The target is homocysteine S-methyltransferase from Lactobacillus. The site is a beta strand near the end of the target chain shown, together with the helices flanking it.

Target sequence: MNLISRAKKGIVLDGAMSDELERQGVKTNNKLWTATALINELDKVYQAHWDYFTAGAELVITDTYQANVQAFTQAGYSEQEAEKFIRDAVKVAKKARDDYEQKTGKHNYVAGTVGSYGAYLADGNEYRGDYELSELEYLAFHLPRSRQILAEKPDLIALETQPKLDEPLAVLNWLKENASDYPVYAMRTNS

Starting minibinder, 63 residues: EVDEFSAILPPNDKTLERLKRADAIFETGKATEDDLYEAFFGDDPDDPNIAFLGLRRRPPRRR

Here is the predicted structure of the unmutated complex.
């Protein structure tokens, strides 16, 4: 079944990754937020996706909202480690989707998400939008993660929690030229 | 009034223009569901490649 056709009839989204990870004992109140689980608790990320599917979610968002290369290198990891964590986030979501389909026969979807520059700043700007970057600067921030997500072939890309339009437009313009076969889930929220 | 909107869209020029229109209305703080629907579909109401997933009209949760 086509994703767009499914979405037009109503598609059930998952909830917050932080809620499920914290229920499992993962502390997410840090600079990496839920991305900390990618370092050495990937089994709990798998379980979070599984639990959302069993609760009726049909589309789940990868644990990549805060998992950008700059955040991991600032936390002391190499670029190669950061790239692996990002790829693992997509792989584990796809594994949960495939395992759920094998058990139930229901085909669900995985969206690879990228968090805003404001989310990276971790100071409330994910809602306020008090930052201005050029298109090239937005791409310099978003592409290292986005390339790793795309390499793992999710079902779509998610641009969530966008407080201003110029940032997601930069990413969409790049996707238009470089990954035009990927649908995009776009969500705009006010501050 | 609406405090968020979402859709699944192809990454093409038509999508970019639709998002710009919708965002301009959303930025007024007074967008209605009909206003946003018109921004997305007013020039092609039958476009098969777009799924408009909806709107939320509640105030944002605690911040």
């Amino acid at each position: 079944m086509n994703l767009i056709s499914r979405a037009k009839k109503g598609i059930v989204l998952d909830g917050a990754m932080s809620d499920e990870l914290e229920r499992q004992g993962v502390k997410t109140n840090n600079k990496l937020w839920t991305a900390t689980a990618l370092i050495n608790e990937l089994d709990k990320v798998y379980q979070a996706h599984w639990d959302y599917f069993t609760a009726g979610a049909e589309l789940v968002i990868t644990d990549t909202y805060q998992a950008n290369v700059q955040a991991f290198t600032q936390a002391g990891y190499s670029e190669q480690e950061a790239e692996k964590f990002i790829r693992d986030a997509v792989k584990v979501a796809k594994k949960a989707r495939d395992d759920y389909e094998q058990k139930t026969g229901k085909h669900n979807y995985v969206a690879g998400t990228v968090g805003s520059y404001g989310a990276y700043l971790a100071d409330g700007n994910e809602y306020r939008g008090d930052y201005e970057l050029s298109e090239l600067e937005y791409l310099a921030f978003h592409l290292p993660r986005s390339r790793q997500i795309l390499a793992e072939k999710p079902d779509l890309i998610a641009l969530e929690t966008q407080p201003k339009l110029d940032e997601p437009l930069a990413v969409l313009n790049w996707l238009k030229e470089n990954a035009s076969d990927y649908p995009v889930y776009a969500m705009r929220t006010n501050s | 009034e609406v405090d968020e909107f979402s859709a699944i869209l192809p990454p093409n020029d038509k999508t970019l223009e639709r998002l710009k229109r919708a965002d301009a209305i959303f930025e007024t703080g007074k967008a209605t569901e009909d206003d946003l629907y018109e921004a997305f579909f007013g020039d092609d109401p039958d476009d098969p490649n777009i799924a408009f997933l909806g709107l939320r009209r509640r105030p944002p949760r605690r911040r």

The binder's first strand pairs with target residues Val184 to Asn190. Its first helix lies against target Leu165, Leu169, Leu172 and Arg188, and its second strand reaches target Ala7 and Lys8. All structures and outcomes here are computed, with the modelled interface scored and nothing measured. Each trial is compared with the reference, the best design up to that point.

## Trial 1

Binder Ile8 rests against target Ile4, Leu156 and Tyr185. What does I8D do?

Prediction: The variant is far inferior by the score, and it cannot be placed reliably on the target. A likely cause is the cost of burying a charge in a hydrophobic patch.

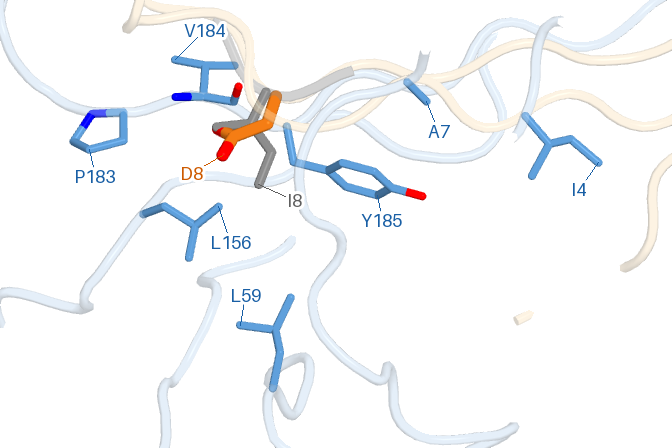
I8D, with the old side chain gray, the new one orange, and target residues including Ile4, Leu156 and Tyr185 blue. Dashes in these pictures mark polar contacts in a single prediction; the text goes by what most predictions agree on, which may be fewer bonds.

## Trial 2

Binder Leu19 grazes target Leu165 and Leu172, binder Phe26 covers target Arg188 to Asn190, and binder Ala51 meets target Ala7 and Lys8. How does L19A+F26M+A51L fare?

Prediction: It comes out behind. Leu51 keeps the same partners and Ala19 remains marginal, but Met26 only brushes target Arg188 and Asn190. Lost aromatic packing may be responsible, though no substitution is isolated.

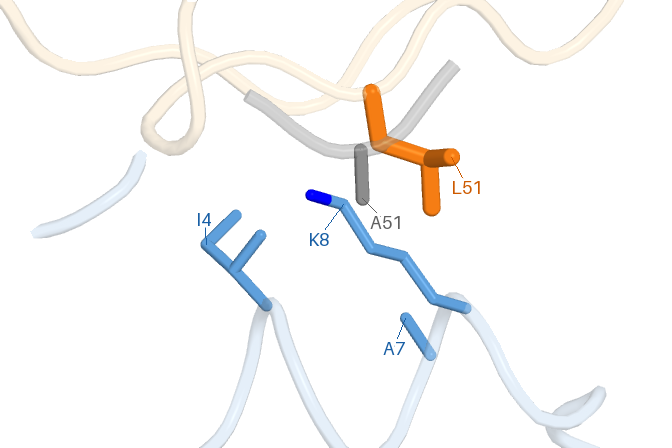
A51L beside target Ile4, Ala7 and Lys8.

## Trial 3

Binder Leu19 sits at the fringe of target Leu165 and Leu172. Does L19H matter?

Prediction: The score is essentially unchanged. His19 makes only glancing contact with target Leu172, Ala186 and Arg188, suggesting that neither side chain contributes much.

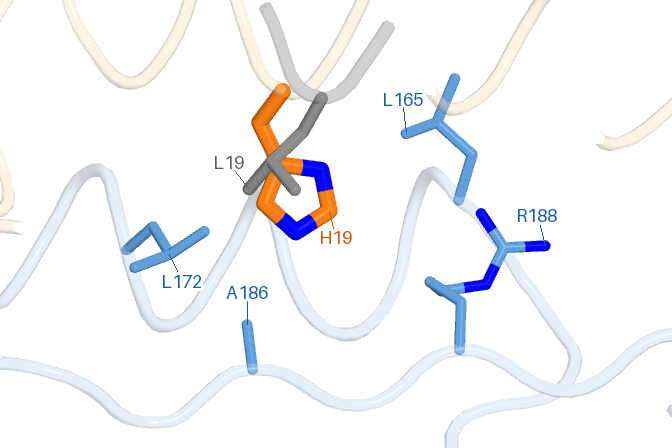
L19H among target Leu165, Leu172, Ala186 and Arg188.

## Trial 4

Binder Ala7, in the first strand, shares a backbone hydrogen bond with target Ala186. What follows from A7V?

Prediction: Predicted binding is much stronger, and this becomes the reference. The backbone bond persists, binder Ser6 gains a hydrogen bond to target Tyr185, and binder Leu19 settles against target Leu165, while some other packing is lost. Beta-branched valine favors extended backbones and may steady the paired strand.

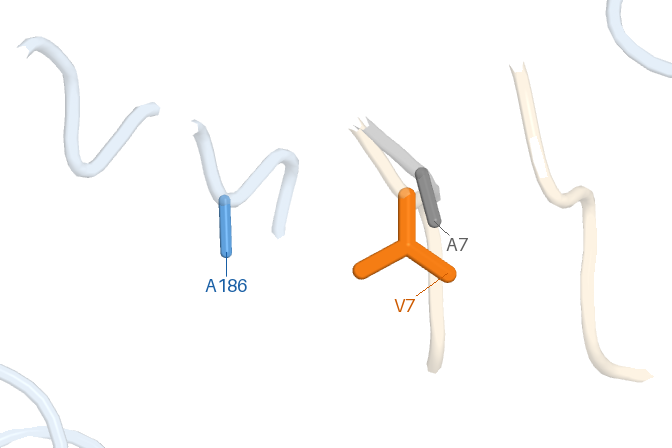
A7V opposite target Ala186.

## Trial 5

In the same strand, binder Asp3 pairs with the backbone of target Asn190. What is the effect of D3V?

Prediction: The substitution is computed to be favorable and is carried forward. The pairing holds, and neighboring binder Val2 now contacts target Tyr127 and Thr189. Valine plausibly suits the strand better than aspartate does.

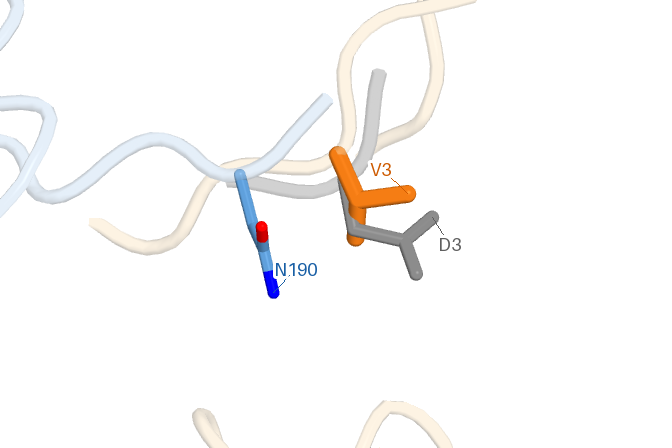
D3V opposite target Asn190.

## Trial 6

Binder Val3 now makes that backbone bond to target Asn190. How does V3E compare?

Prediction: It is expected to reduce affinity, so Val3 stays. Glu3 keeps the bond, but binder Val2 loses target Tyr127. Both acidic residues trail valine here, consistent with a preference for beta branching or for no negative charge.

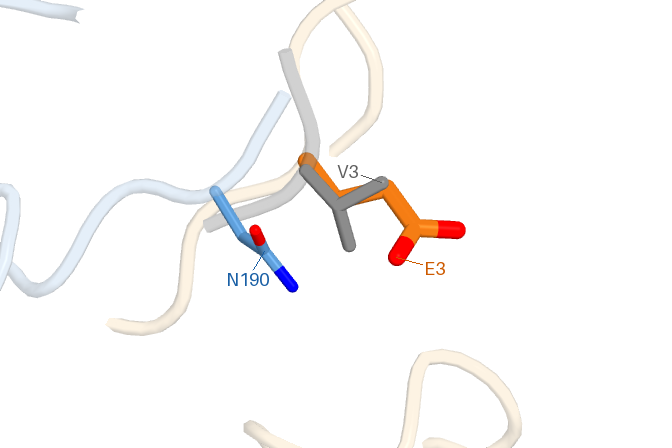
V3E opposite target Asn190.

## Trial 7

Binder Glu1 skims target Asn190 and Ser191, binder Phe41 skims target Lys8, and binder Arg62, in the tail, has no stable partner. What does E1A+F41L+R62Y bring?

Prediction: It comes out level and is not kept. Tyr62 lies against target Trp33, Ala1 stays peripheral, and Leu41 makes no lasting contact. These positions may contribute little, or their effects may cancel.

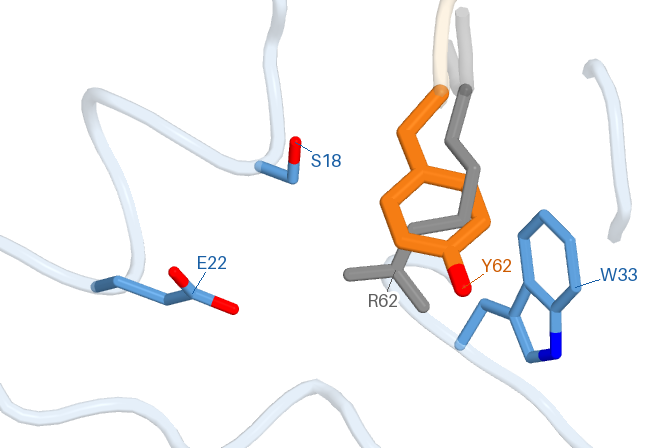
R62Y near target Ser18, Glu22 and Trp33.

## Trial 8

Binder Glu4 lies across target Met187 and Thr189. What happens with E4M?

Prediction: Predicted binding is about the same, and Glu4 stays. Methionine reaches the same partners, so side-chain length may matter more here than charge.

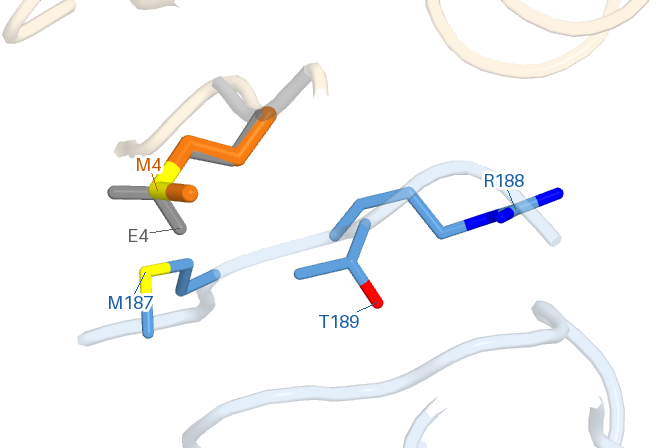
E4M with target Met187, Arg188 and Thr189.

## Trial 9

Binder Phe5 pairs with target Arg188 and leans against it. In the second strand, the backbone of Ile50 bonds to target Lys8, and Leu53 contacts target Ala7 and Tyr185. Where does F5L+I50R+L53H land?

Prediction: It falls far behind, and the binder shifts on the target. Leu5 retains only the backbone bond, while Arg50 and His53 find no stable partners. Losing packing on both strands probably hurts, but the blame cannot be divided.

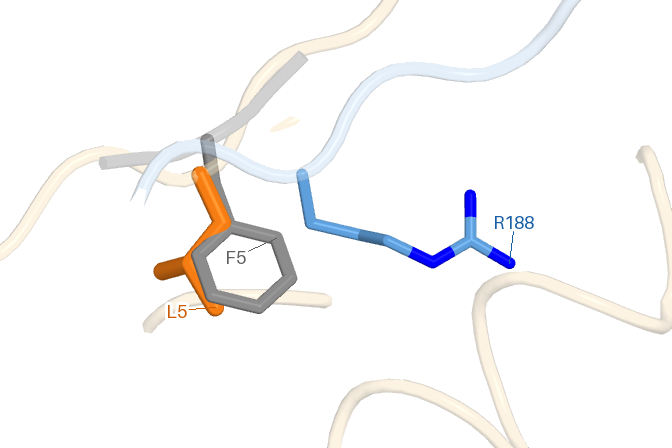
F5L beside target Arg188.

## Trial 10

Binder Leu53 touches target Ala7 and Tyr185. What does L53W change?

Prediction: The substitution is computed to be neutral and is not retained. Trp53 keeps both partners, adds target Ile11 and Leu13, and hydrogen bonds to the target Ala7 backbone. Binder Ser6 loses its bond to target Tyr185, which may offset the gains.

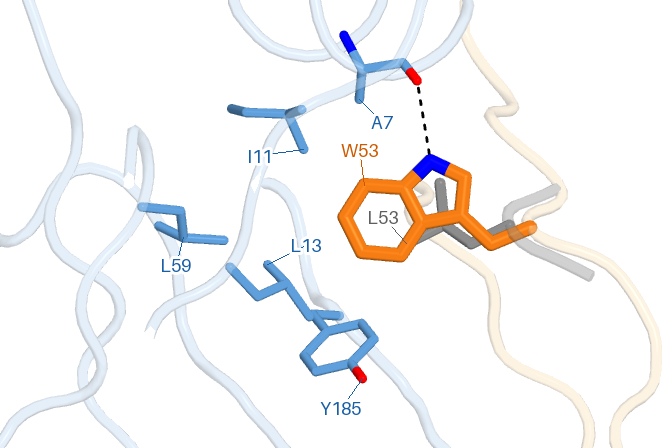
L53W among target Ala7, Ile11, Leu13 and Tyr185.

## Trial 11

Binder Phe5 leans on target Arg188. In the loop after the first strand, Pro10 grazes target Tyr182 and Pro183, while Pro11 nestles among target Leu172, Leu175, Lys176, Ser180 and Val184. How does F5Y+P10K+P11E fare?

Prediction: The combination is superior by the score and becomes the reference. Tyr5 preserves the contacts with target Arg188, Lys10 touches the target only lightly, and Glu11 lies against target Leu175 and Lys176. Binder Arg63 also gains contacts with target Ser18 and Glu160. Replacing the prolines may relax the loop, but no single substitution can be credited.

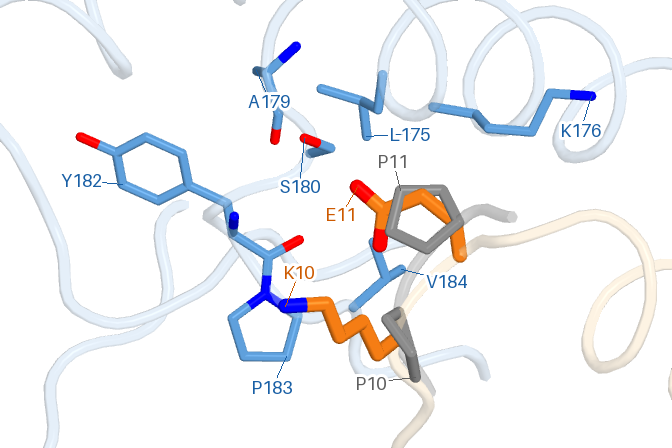
P10K+P11E near target Leu175, Lys176, Ser180 and Pro183.

## Trial 12

Binder Glu11 contacts target Leu175 and Lys176. In the first helix, Asp13 forms a salt bridge with that lysine, and Leu16 meets target Leu172. What results from E11T+D13E+L16I?

Prediction: Expected affinity hardly moves, and the reference stands. Thr11 adds hydrogen bonds to the backbone of target Asp181 and Tyr182, and Ile16 reaches target Lys176, but Glu13 loses the salt bridge. Gains and losses may balance.

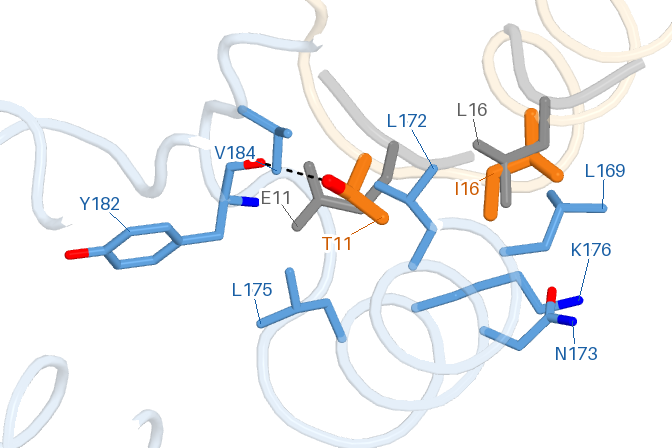
E11T+L16I near target Leu172, Leu175, Lys176 and Tyr182.

## Trial 13

Binder Phe41, in the second helix, lightly brushes target Lys8. Does F41M make a difference?

Prediction: The two designs roughly tie by the score, so Phe41 stays. Methionine is just as loosely engaged with that lysine, which suggests a peripheral position.

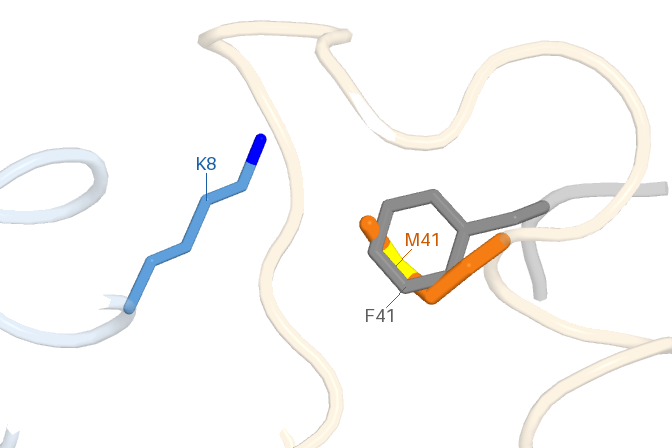
F41M near target Lys8.

## Trial 14

Binder Phe26, in the first helix, covers target Arg188, Thr189 and Asn190. What does F26E do?

Prediction: It is computed to be strongly unfavorable. Glu26 retains only target Asn190, and binder Glu27 loses its salt bridge to target Arg188. Although an acid might seem suited to a nearby arginine, the broad ring appears more useful, in keeping with the variant containing Met26.

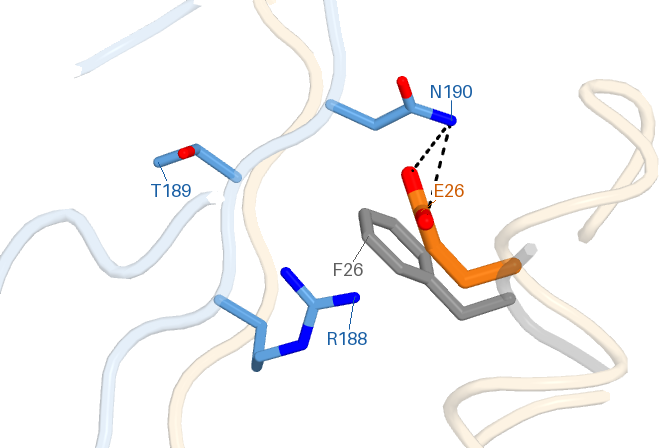
F26E against target Arg188, Thr189 and Asn190.

## Trial 15

Binder Ile50 hydrogen bonds through its backbone to target Lys8. What is the effect of I50P?

Prediction: Predicted binding is much weaker. That bond survives, so the local contact does not explain the result. Proline may distort the second strand, and polar contacts with target Asp14, Tyr127 and Tyr185 disappear elsewhere.

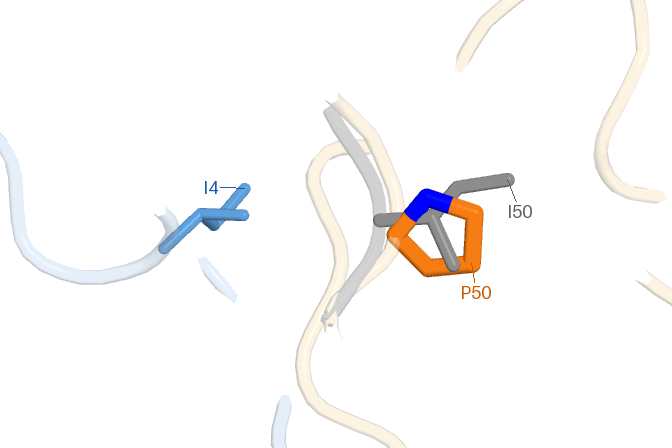
I50P near target Ile4.

## What the target wants

The best design is the reference from trial 11, carrying D3V+F5Y+A7V+P10K+P11E. It comes out far ahead of the start in the prediction, and its interface is modelled with confidence.

Final sequence: EVVEYSVILKENDKTLERLKRADAIFETGKATEDDLYEAFFGDDPDDPNIAFLGLRRRPPRRR

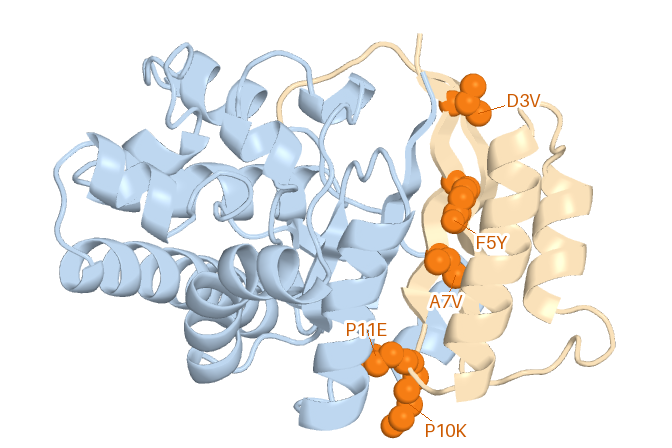
The final complex, with the target pale blue, the binder pale orange, and side chains that differ from the start as orange spheres.

The predictions favor a binder strand whose positions 3, 5, 7 and 9 pair with the backbone of target Asn190, Arg188, Ala186 and Val184. Valine at binder positions 7 and 3 gives the clearest gains, and position 8 appears to need a hydrophobic side chain against target Leu156 and Tyr185.

Around target Arg188, the favored design places aromatic rings at binder positions 5 and 26 and acids at 23 and 27, although the acids are never varied. Binder position 53 accepts leucine or tryptophan against target Tyr185, and the prolines at 10 and 11 are dispensable, at least alongside Tyr5. Binder positions 4, 19 and 41 tolerate the single substitutions tried.

The predictions argue against acids at binder positions 3, 8 and 26, and against proline at 50. Extra contacts alone do not ensure stronger predicted binding.